User: The target is CheW from Pseudogulbenkiania, a coupling protein of bacterial chemotaxis, and the binder is a 70-residue minibinder.

Target sequence: MSDDNAASSAGDAALWAAVSARLARLESLLAGDGEGDPAALEQQLRERTAYWAEPEAVAAAQAPFEVLGFSLGDECYGIVPHFVAEVVPLRQFTPLPGTPPFVLGIVNLRGRIVSVLDLRVLFEIPRRGLSERNHLVLLQHDDMEFGVLADAILGMQWVLPQTLQPELVGLSGILPSCLLGITPQQWVILDGAKLLGNEQLQVEFNT

Starting binder: MKKEVYIRKIEFDRPLSEEEKEELSGLKYELKELFAEEIGASEVELYLSSSEVDGKLYQNLFIFLYEEEE

Folding the sequences together gives this model.
């Protein structure tokens, strides 16, 4: 049987199957042409971008955006929700020889083989502090997917795009452009499209 | 106080209607009841988020399942 959870009830295949069945009911309802109100979505965006109580701030600022936050070692990371497929606890993974150093290995996620990446290695950030490696954040965009290692899940966070600084000074390697920037709180905000569009991160599991 | 988190995400390229949002409230209760029956004490959180990628707007429904460890 898979290695996804031998001891935890929250990882129980029966529990998650029941969750999936309820989600399938919701998805069926939505497919039945329960189209939402486009004007409501546009108004939500207008309310986030037009703060009339602070005219100069509104005139100078772009709307904030949300990211899913997670920690790894001493760093905090964020990524736009569109690129997140799921998050699961990570018990163990299988090391895979012959892969780039940022690939720690693979995991079997309900019959699907997913690579596990260490963002600190990928971005050449020193690995400081202890990492409990408690979660896998599965990222997906177009035909690309992979998991990234995380310690704690920090929930949804708001980011002000005008406060983002460029990537870390002195950062080298192939992927400095895969960051949207660094927040004043020193969070590393990932550019999901560039990260998941980089073929160098693709790991082949056959032959 | 270490927590384990499971997250599933459903993405839509349109906003949800008020009727669909009411169905989400029922789903939250069903999940909370199921999770309580299976493990005793759990929290379920539903969160709607919006994202803009390449000029296209998406709505994301996140389902957070939290489990406390002793």
């Amino acid at each position: 049987m898979s290695d996804d959870n031998a001891a935890s009830s929250a990882g129980d295949a029966a529990l998650w199957a029941a969750v999936s069945a309820r989600l399938a009911r919701l998805e069926s309802l939505l497919a039945g042409d329960g189209e939402g109100d486009p004007a409501a979505l546009e108004q939500q965006l207008r309310e986030r971008t037009a703060y009339w109580a602070e005219p100069e701030a509104v005139a100078a600022a772009q709307a904030p955006f949300e990211v899913l936050g997670f920690s790894l070692g001493d760093e905090c990371y964020g990524i736009v929700p569109h690129f997140v497929a799921e998050v699961v606890p990570l018990r163990q993974f299988t090391p895979l020889p012959g892969t780039p150093p940022f690939v720690l290995g693979i995991v079997n996620l309900r019959g699907r083989i997913v690579s596990v990446l260490d963002l600190r290695v990928l971005f050449e950030i020193p690995r400081r502090g202890l990492s409990e490696r408690n979660h896998l954040v599965l990222l997906q965009h177009d035909d690309m997917e992979f998991g990234v290692l995380a310690d704690a899940i920090l929930g949804m966070q708001w980011v002000l795009p005008q406060t983002l600084q460029p990537e870390l000074v002195g950062l080298s390697g192939i992927l400095p452009s895969c960051l949207l920037g660094i927040t004043p709180q020193q969070w590393v905000i990932l550019d999901g499209a560039k990260l998941l569009g980089n073929e160098q991160l693709q790991v082949e599991f056959n032959t | 106080m270490k927590k384990e988190v499971y997250i599933r995400k459903i993405e839509f390229d349109r906003p949800l209607s008020e009727e669909e949002k009411e169905e989400l409230s029922g789903l939250k209760y069903e999940l909370k009841e199921l999770f309580a029956e299976e493990i005793g004490a759990s929290e379920v959180e539903l969160y709607l988020s919006s994202s803009e990628v390449d000029g296209k707007l998406y709505q994301n429904l996140f389902i957070f399942l939290y489990e406390e460890e002793e």

What is the site like?

Expert: Every structure and outcome here is computed, and none has been tested experimentally. The site combines a largely hydrophobic target helix, running through L15, V19, L23, L26 and L30, with the target's P81 to P89 segment and nearby E66, H135, I153 and M156. The binder's first strand pairs with the backbone of target V87, its helix lies against the target helix, and its other strands cover target E66, P81 and H82. Each design is compared with the incumbent, the best one so far.

User: What do R8I and L61V do?

Expert: They are predicted to be tolerated, and the incumbent stays. In the first strand, I8 gives up arginine's salt bridge to target E86, keeps target W16 and adds V19, so hydrophobic packing may offset the lost charge pair. Binder L61, in the third strand, only grazes target L26, and valine makes no lasting contact. The binder also shifts.

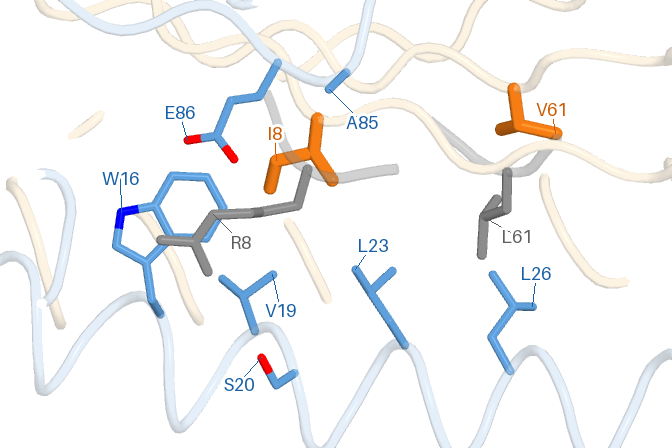
R8I and L61V near target W16, V19, L26 and E86, with old side chains gray, new ones orange and target residues blue. These views use one predicted model apiece and draw its polar contacts as dashes; the text goes by what most predictions agree on, which may be fewer bonds.

User: What about Y6H, Y58N and F64Y?

Expert: That is a large predicted loss. Binder Y6 lies against target A10, G11, V88 and P89 and hydrogen-bonds to the G11 backbone; histidine keeps only P89. In the third strand, N58 nearly loses tyrosine's contact with target H82, while position 64 stays marginal. Shrinking the two tyrosines is the likely cost, though their effects cannot be separated.

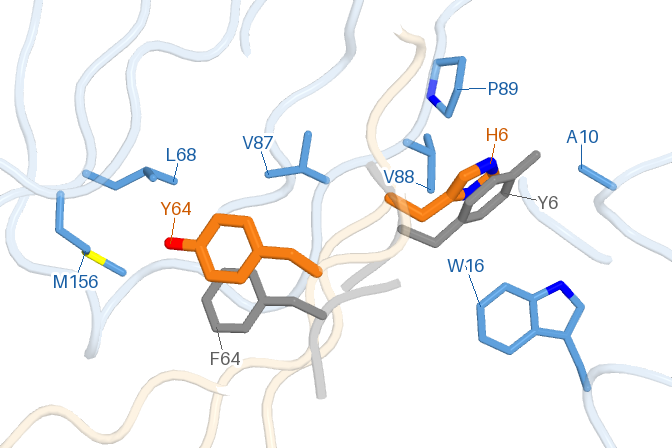
Y6H and F64Y with target A10, V88, P89 and M156.

User: And R8V alone?

Expert: The prediction is essentially unchanged, so arginine stays. Like isoleucine, valine touches target W16 and V19 and forgoes the E86 salt bridge, which suggests that this bridge is replaceable.

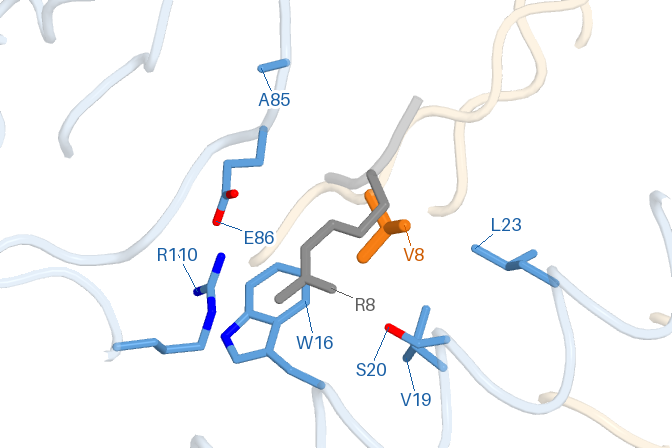
R8V beside target W16, V19 and E86.

User: How do R8H, S51Q and Y58L fare?

Expert: They come out neutral by the model and are not kept. In a shifted pose, binder H8 exchanges target W16 and E86 for L23 and a hydrogen bond to E27. Binder Q51, in the second strand, turns serine's glancing contacts into packing with target P81 and H82 and a bond to the H82 backbone. Binder L58 still covers target H82, so that contact needs no aromatic ring.

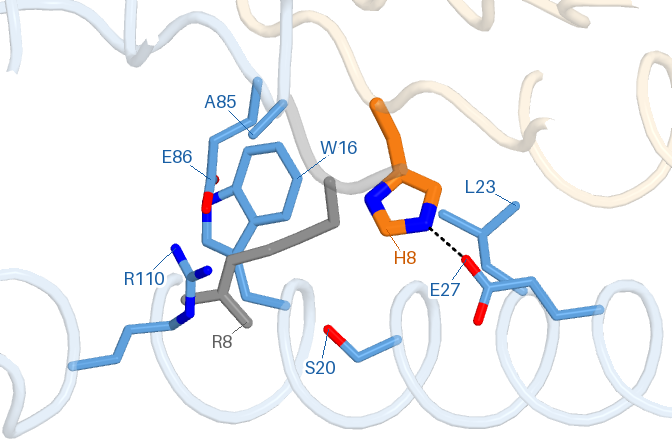
R8H among target W16, L23, E27 and E86.

User: What happens with Q59V?

Expert: The design is far less likely to bind, by the model. Binder Q59, in the third strand, has no stable contact with the target, and the variant cannot be placed reliably. The contacts do not explain this loss.

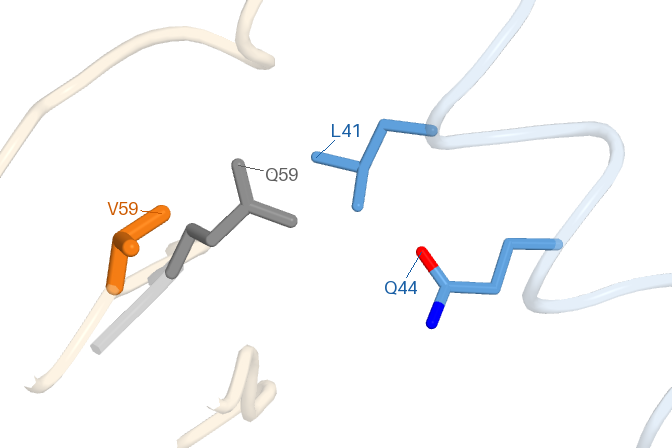
Q59V laid onto the incumbent's pose, near target L41 and Q44.

User: What of E23D with S49Q?

Expert: The pair is predicted to be damaging. In the binder helix, the shorter D23 nearly loses target L29. In the second strand, Q49 trades serine's hydrogen bond to target E66 for contact with P81. Binder K9 and E11 also lose hydrogen bonds to target P81 and H82, so the longer glutamine may disturb that patch.

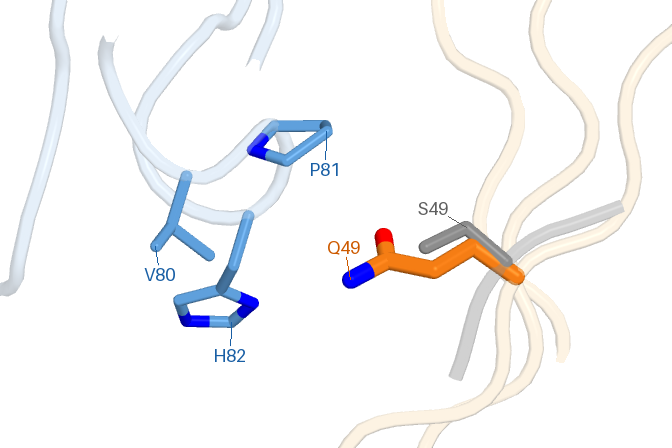
S49Q near target V80, P81 and H82, with the old binder laid onto the new pose.

User: How about E4W, I7V and V53G?

Expert: Together they give a large predicted loss. In the first strand, W4 leaves target P89 and the R91 salt bridge for H135 and I153, while V7 keeps its pairing with target V87 but loses L68. Glycine at binder position 53 removes valine's packing against target H82 and F83 and may loosen the second strand. No single replacement can be blamed.

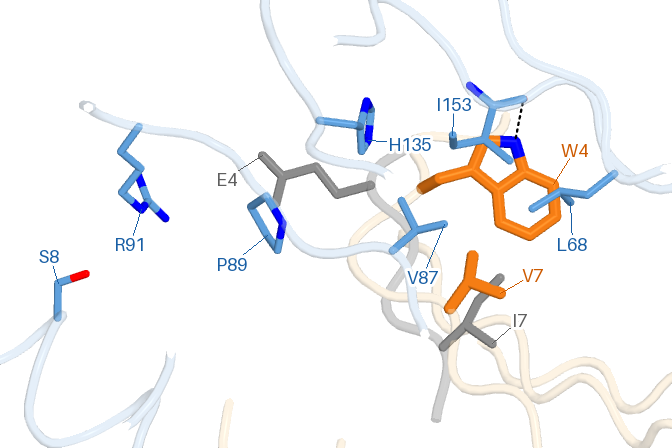
E4W and I7V with target V87, P89, R91, H135 and I153.

User: What does R14K do?

Expert: It is predicted to be tolerated, without displacing the incumbent. In this binder loop, arginine hydrogen-bonds to the backbone of target L30, whereas lysine rests against that residue. Both are long and positive, which may make them interchangeable here.

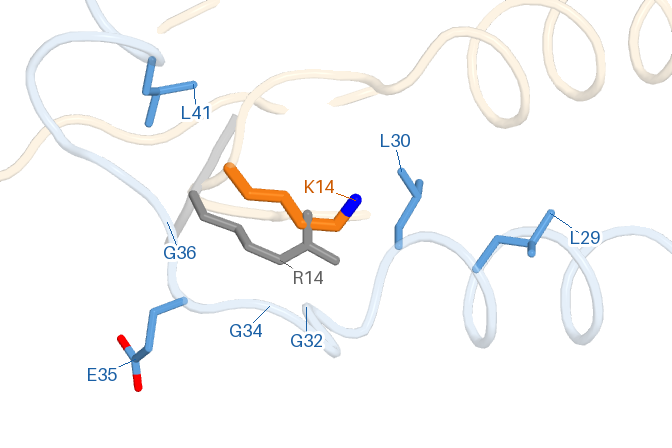
R14K beside target L29 and L30.

User: And L16V with Y47W?

Expert: By the model, this design is less likely to bind. Shortening binder loop residue L16 removes its contact with target L30. In the second strand, W47 retains the hydrogen bond to target E66 and contact with M156 but no longer packs against E66, and binder N60 loses target P81. Poorer fit at either position could be responsible.

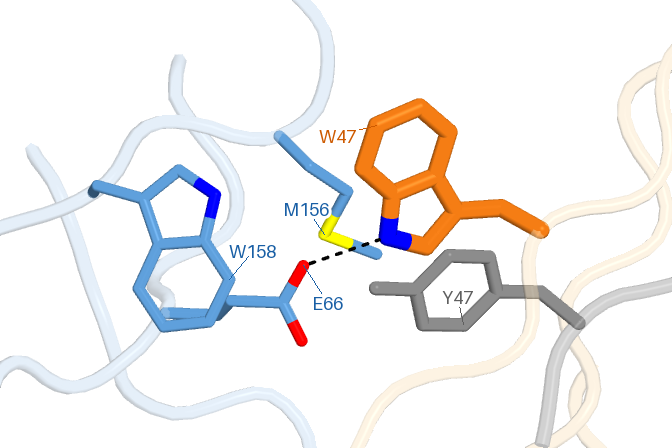
Y47W with target E66, M156 and W158.

User: What comes of I7V, E23F and L34Y?

Expert: A predicted gain, and this design becomes the incumbent. The binder shifts, and F23 lies against target R25 and L26, where glutamate touched L29. An aromatic ring plausibly suits that leucine and the arginine's aliphatic stem. Binder Y34, also helical, keeps target A18, and V7 keeps its pairing with target V87 while losing L68. I7V has now appeared in both a loss and a gain, so the accompanying replacements matter.

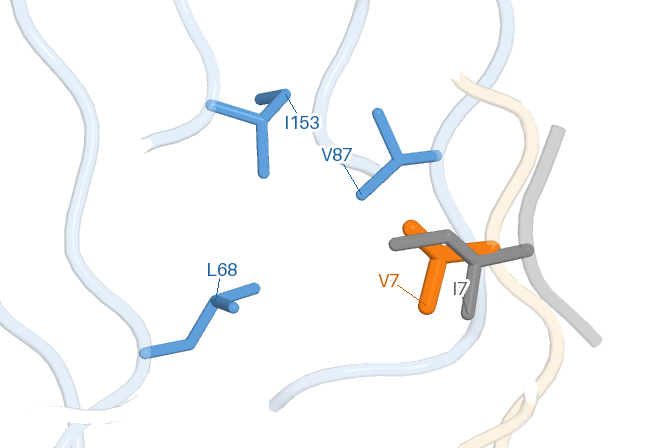
I7V with target L68, V87 and I153.

User: What do Y6I and V53S do?

Expert: They are predicted to be damaging. Binder Y6 now touches target D12, L15, V88 and P89, but isoleucine reaches only P89. Binder S53 keeps target H82 and loses F83, and the bond from binder S49 to target E66 disappears. As before, smaller side chains at positions 6 and 53 seem to cover too little surface.

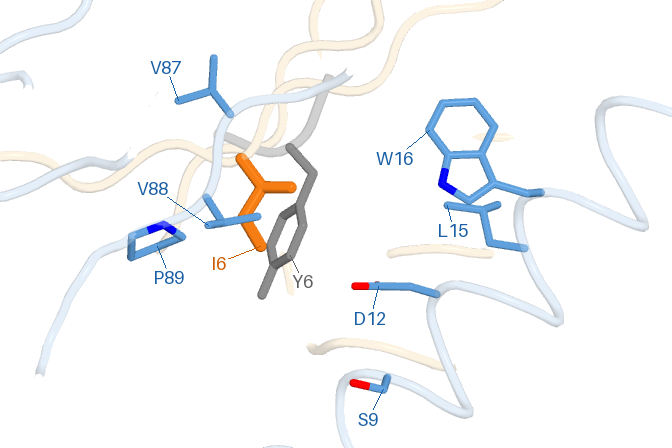
Y6I among target D12, L15, V88 and P89.

User: How do R14H and Y58R compare?

Expert: The result is a predicted loss. Binder R14 only brushes target L30 in this incumbent, so histidine has little contact to lose. Binder R58 abandons target H82, and as the pose moves, binder E11 loses that histidine too. This points tentatively to position 58.

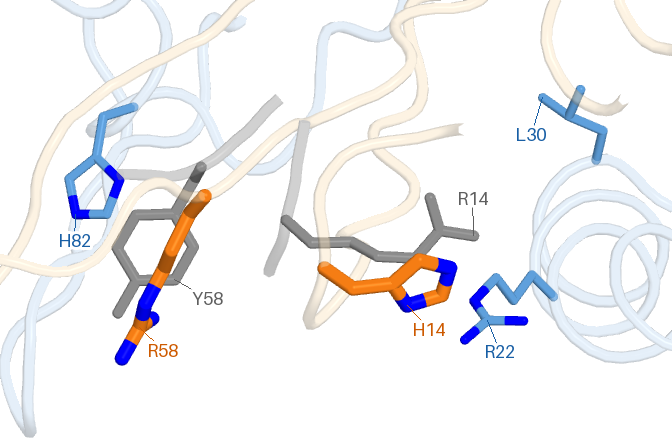
R14H and Y58R with target R22, L30 and H82.

User: What about F12M, L46F and F62I?

Expert: These make binding less likely, by the model. Binder M12 keeps target L30, and position 46 stays off the interface. In the third strand, I62 retains target P81 and M156 but loses V84. The first strand also rearranges, with binder V5 leaving its bond to target H135 and pairing with V87. The ring at position 62 may help seat the binder, though it is not changed alone.

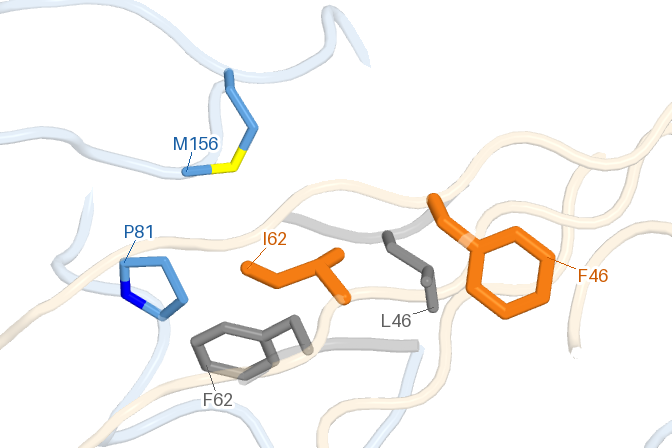
F62I and L46F with target P81 and M156, the old binder laid onto the new pose.

User: And E4L by itself?

Expert: It is predicted to be advantageous and joins the incumbent. Leucine gives up target P89 and the R91 salt bridge, packs against target I153 and makes a backbone hydrogen bond to H135, which binder V5 made before. In the shifted pose, binder V5 takes over target P89, and binder S50 gains a backbone bond to target E66. A hydrophobic residue here may seat the strand better. Tryptophan reached the same partners in a design that fared far worse, but that one also carried V53G.

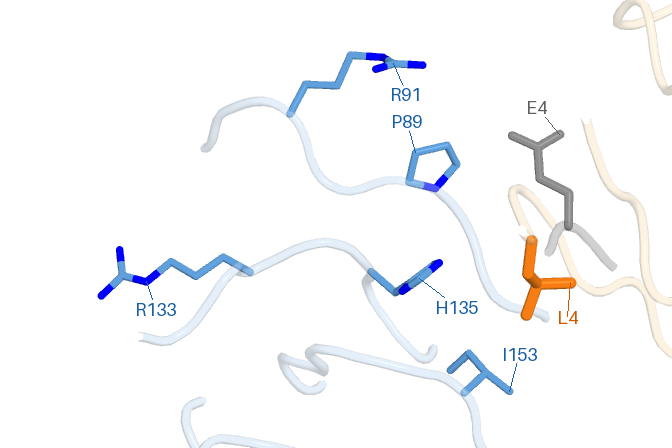
E4L with target P89, R91, H135 and I153.

User: What follows from V7L and F23K?

Expert: A predicted loss. Binder L7 keeps target V87 and regains L68, but K23 surrenders phenylalanine's current packing with target R22 and L26 and only skims L29. The binder moves, and its R8 loses the salt bridge to target E86. Lysine probably suits this hydrophobic, arginine-flanked patch poorly, although V7L may contribute.

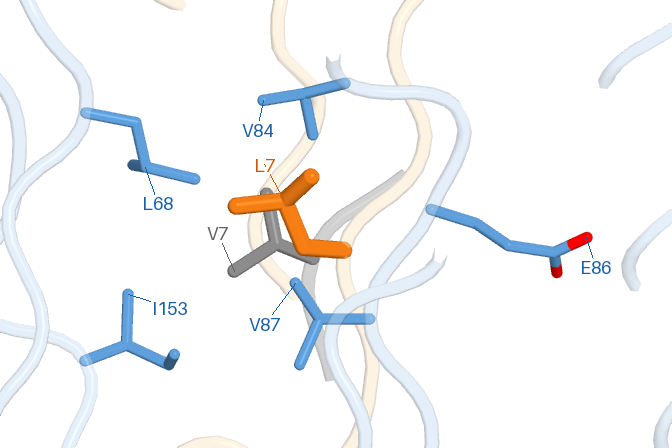
V7L near target L68 and V87, with the old binder laid onto the new pose.

User: How do S17Q, E20H and Y58Q fare?

Expert: They are predicted to be severely damaging. The variant has no reliable placement, so its contacts cannot be read. In the incumbent, loop residue S17 and helix residue E20 make no persistent contact, whereas Y58 rests on target H82. Another polar replacement at position 58 is therefore a reasonable suspect.

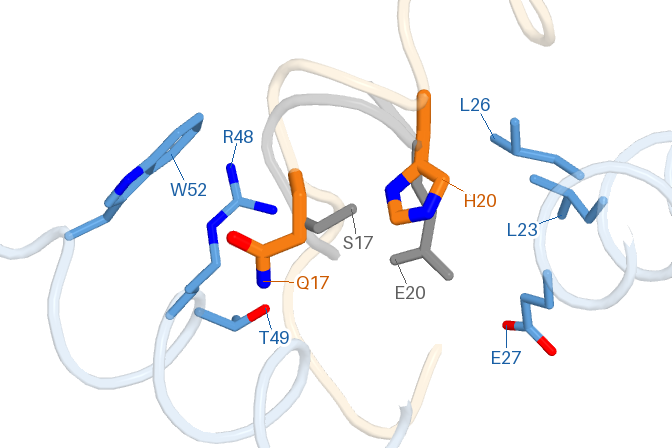
E20H and S17Q laid onto the incumbent's pose, with target L26, E27, R48 and W52.

User: What does E18Q change?

Expert: The predicted effect is neutral, and glutamate stays. Binder E18, in the helix, touches target W52 and glutamine does not, so that contact appears dispensable.

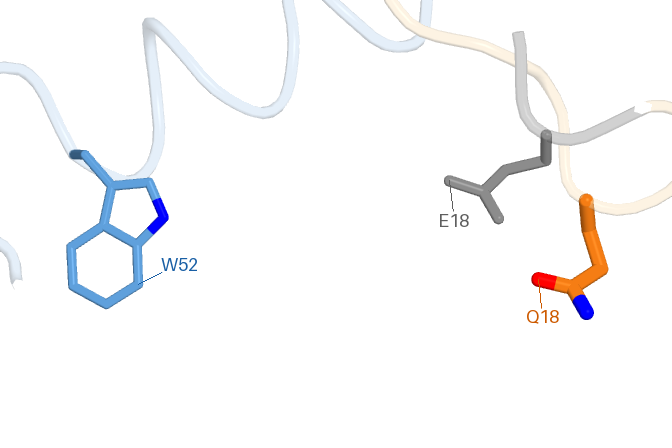
E18Q beside target W52.

User: And V5L with Y29P?

Expert: This design is more likely to bind, by the model, and becomes the incumbent. Binder V5 packs against target P89, while leucine only brushes V87, V88, P89 and H135. Binder position 29 has no stable target contact either way, and proline usually strains a helix. Binder F62 gains target V84, but the contacts offer no clear explanation.

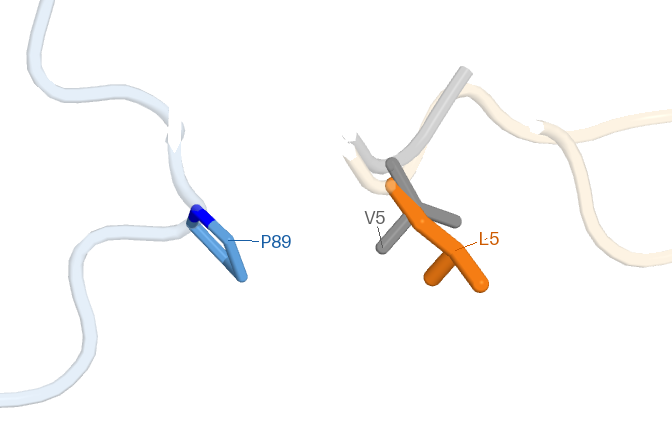
V5L beside target P89.

User: Which design is best overall?

Expert: The one carrying E4L, V5L, I7V, E23F, Y29P and L34Y, a large predicted gain over the start, with a confidently modelled interface.

Its sequence: MKKLLYVRKIEFDRPLSEEEKEFLSGLKPELKEYFAEEIGASEVELYLSSSEVDGKLYQNLFIFLYEEEE

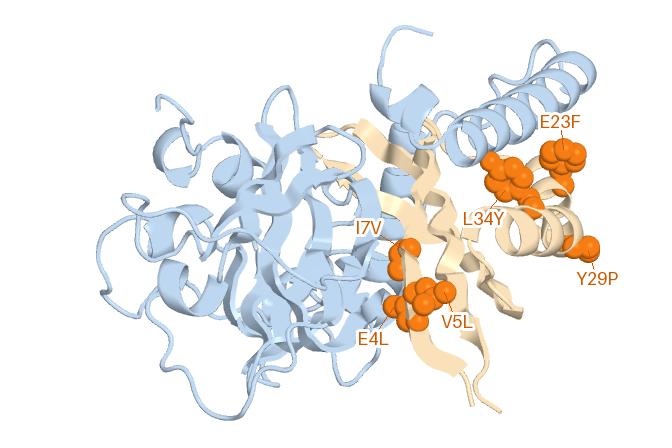
The whole final complex, with the target pale blue, the binder pale orange and side chains that differ from the start as orange spheres.

User: What does this target want from a binder?

Expert: The predictions favor a first strand paired with target V87 through binder V7, with leucine at position 4 against target I153 and tyrosine at position 6 over target V88 and P89. E4L is the only gain traced to a single replacement; most other preferences are inferred from combined changes.

Around target P81 to V84, they favor hydrogen bonds from binder K9 and E11, surrounded by nonpolar packing from V53, F62 and tyrosine or perhaps leucine at position 58. Binder Y47 adds a hydrogen bond to target E66 and covers M156. Along the target helix, they favor binder F23 against target R22 and L26, with binder L31, Y34 and F35 around target L15 and binder E30 paired with target R22.

Binder positions 8 and 18 appear flexible, and position 14 accepts lysine. The predictions argue against smaller side chains at 6, 53 and 62, asparagine, glutamine or arginine at 58, charged residues at 23, and valine at 59, even though that position makes no lasting contact with the target.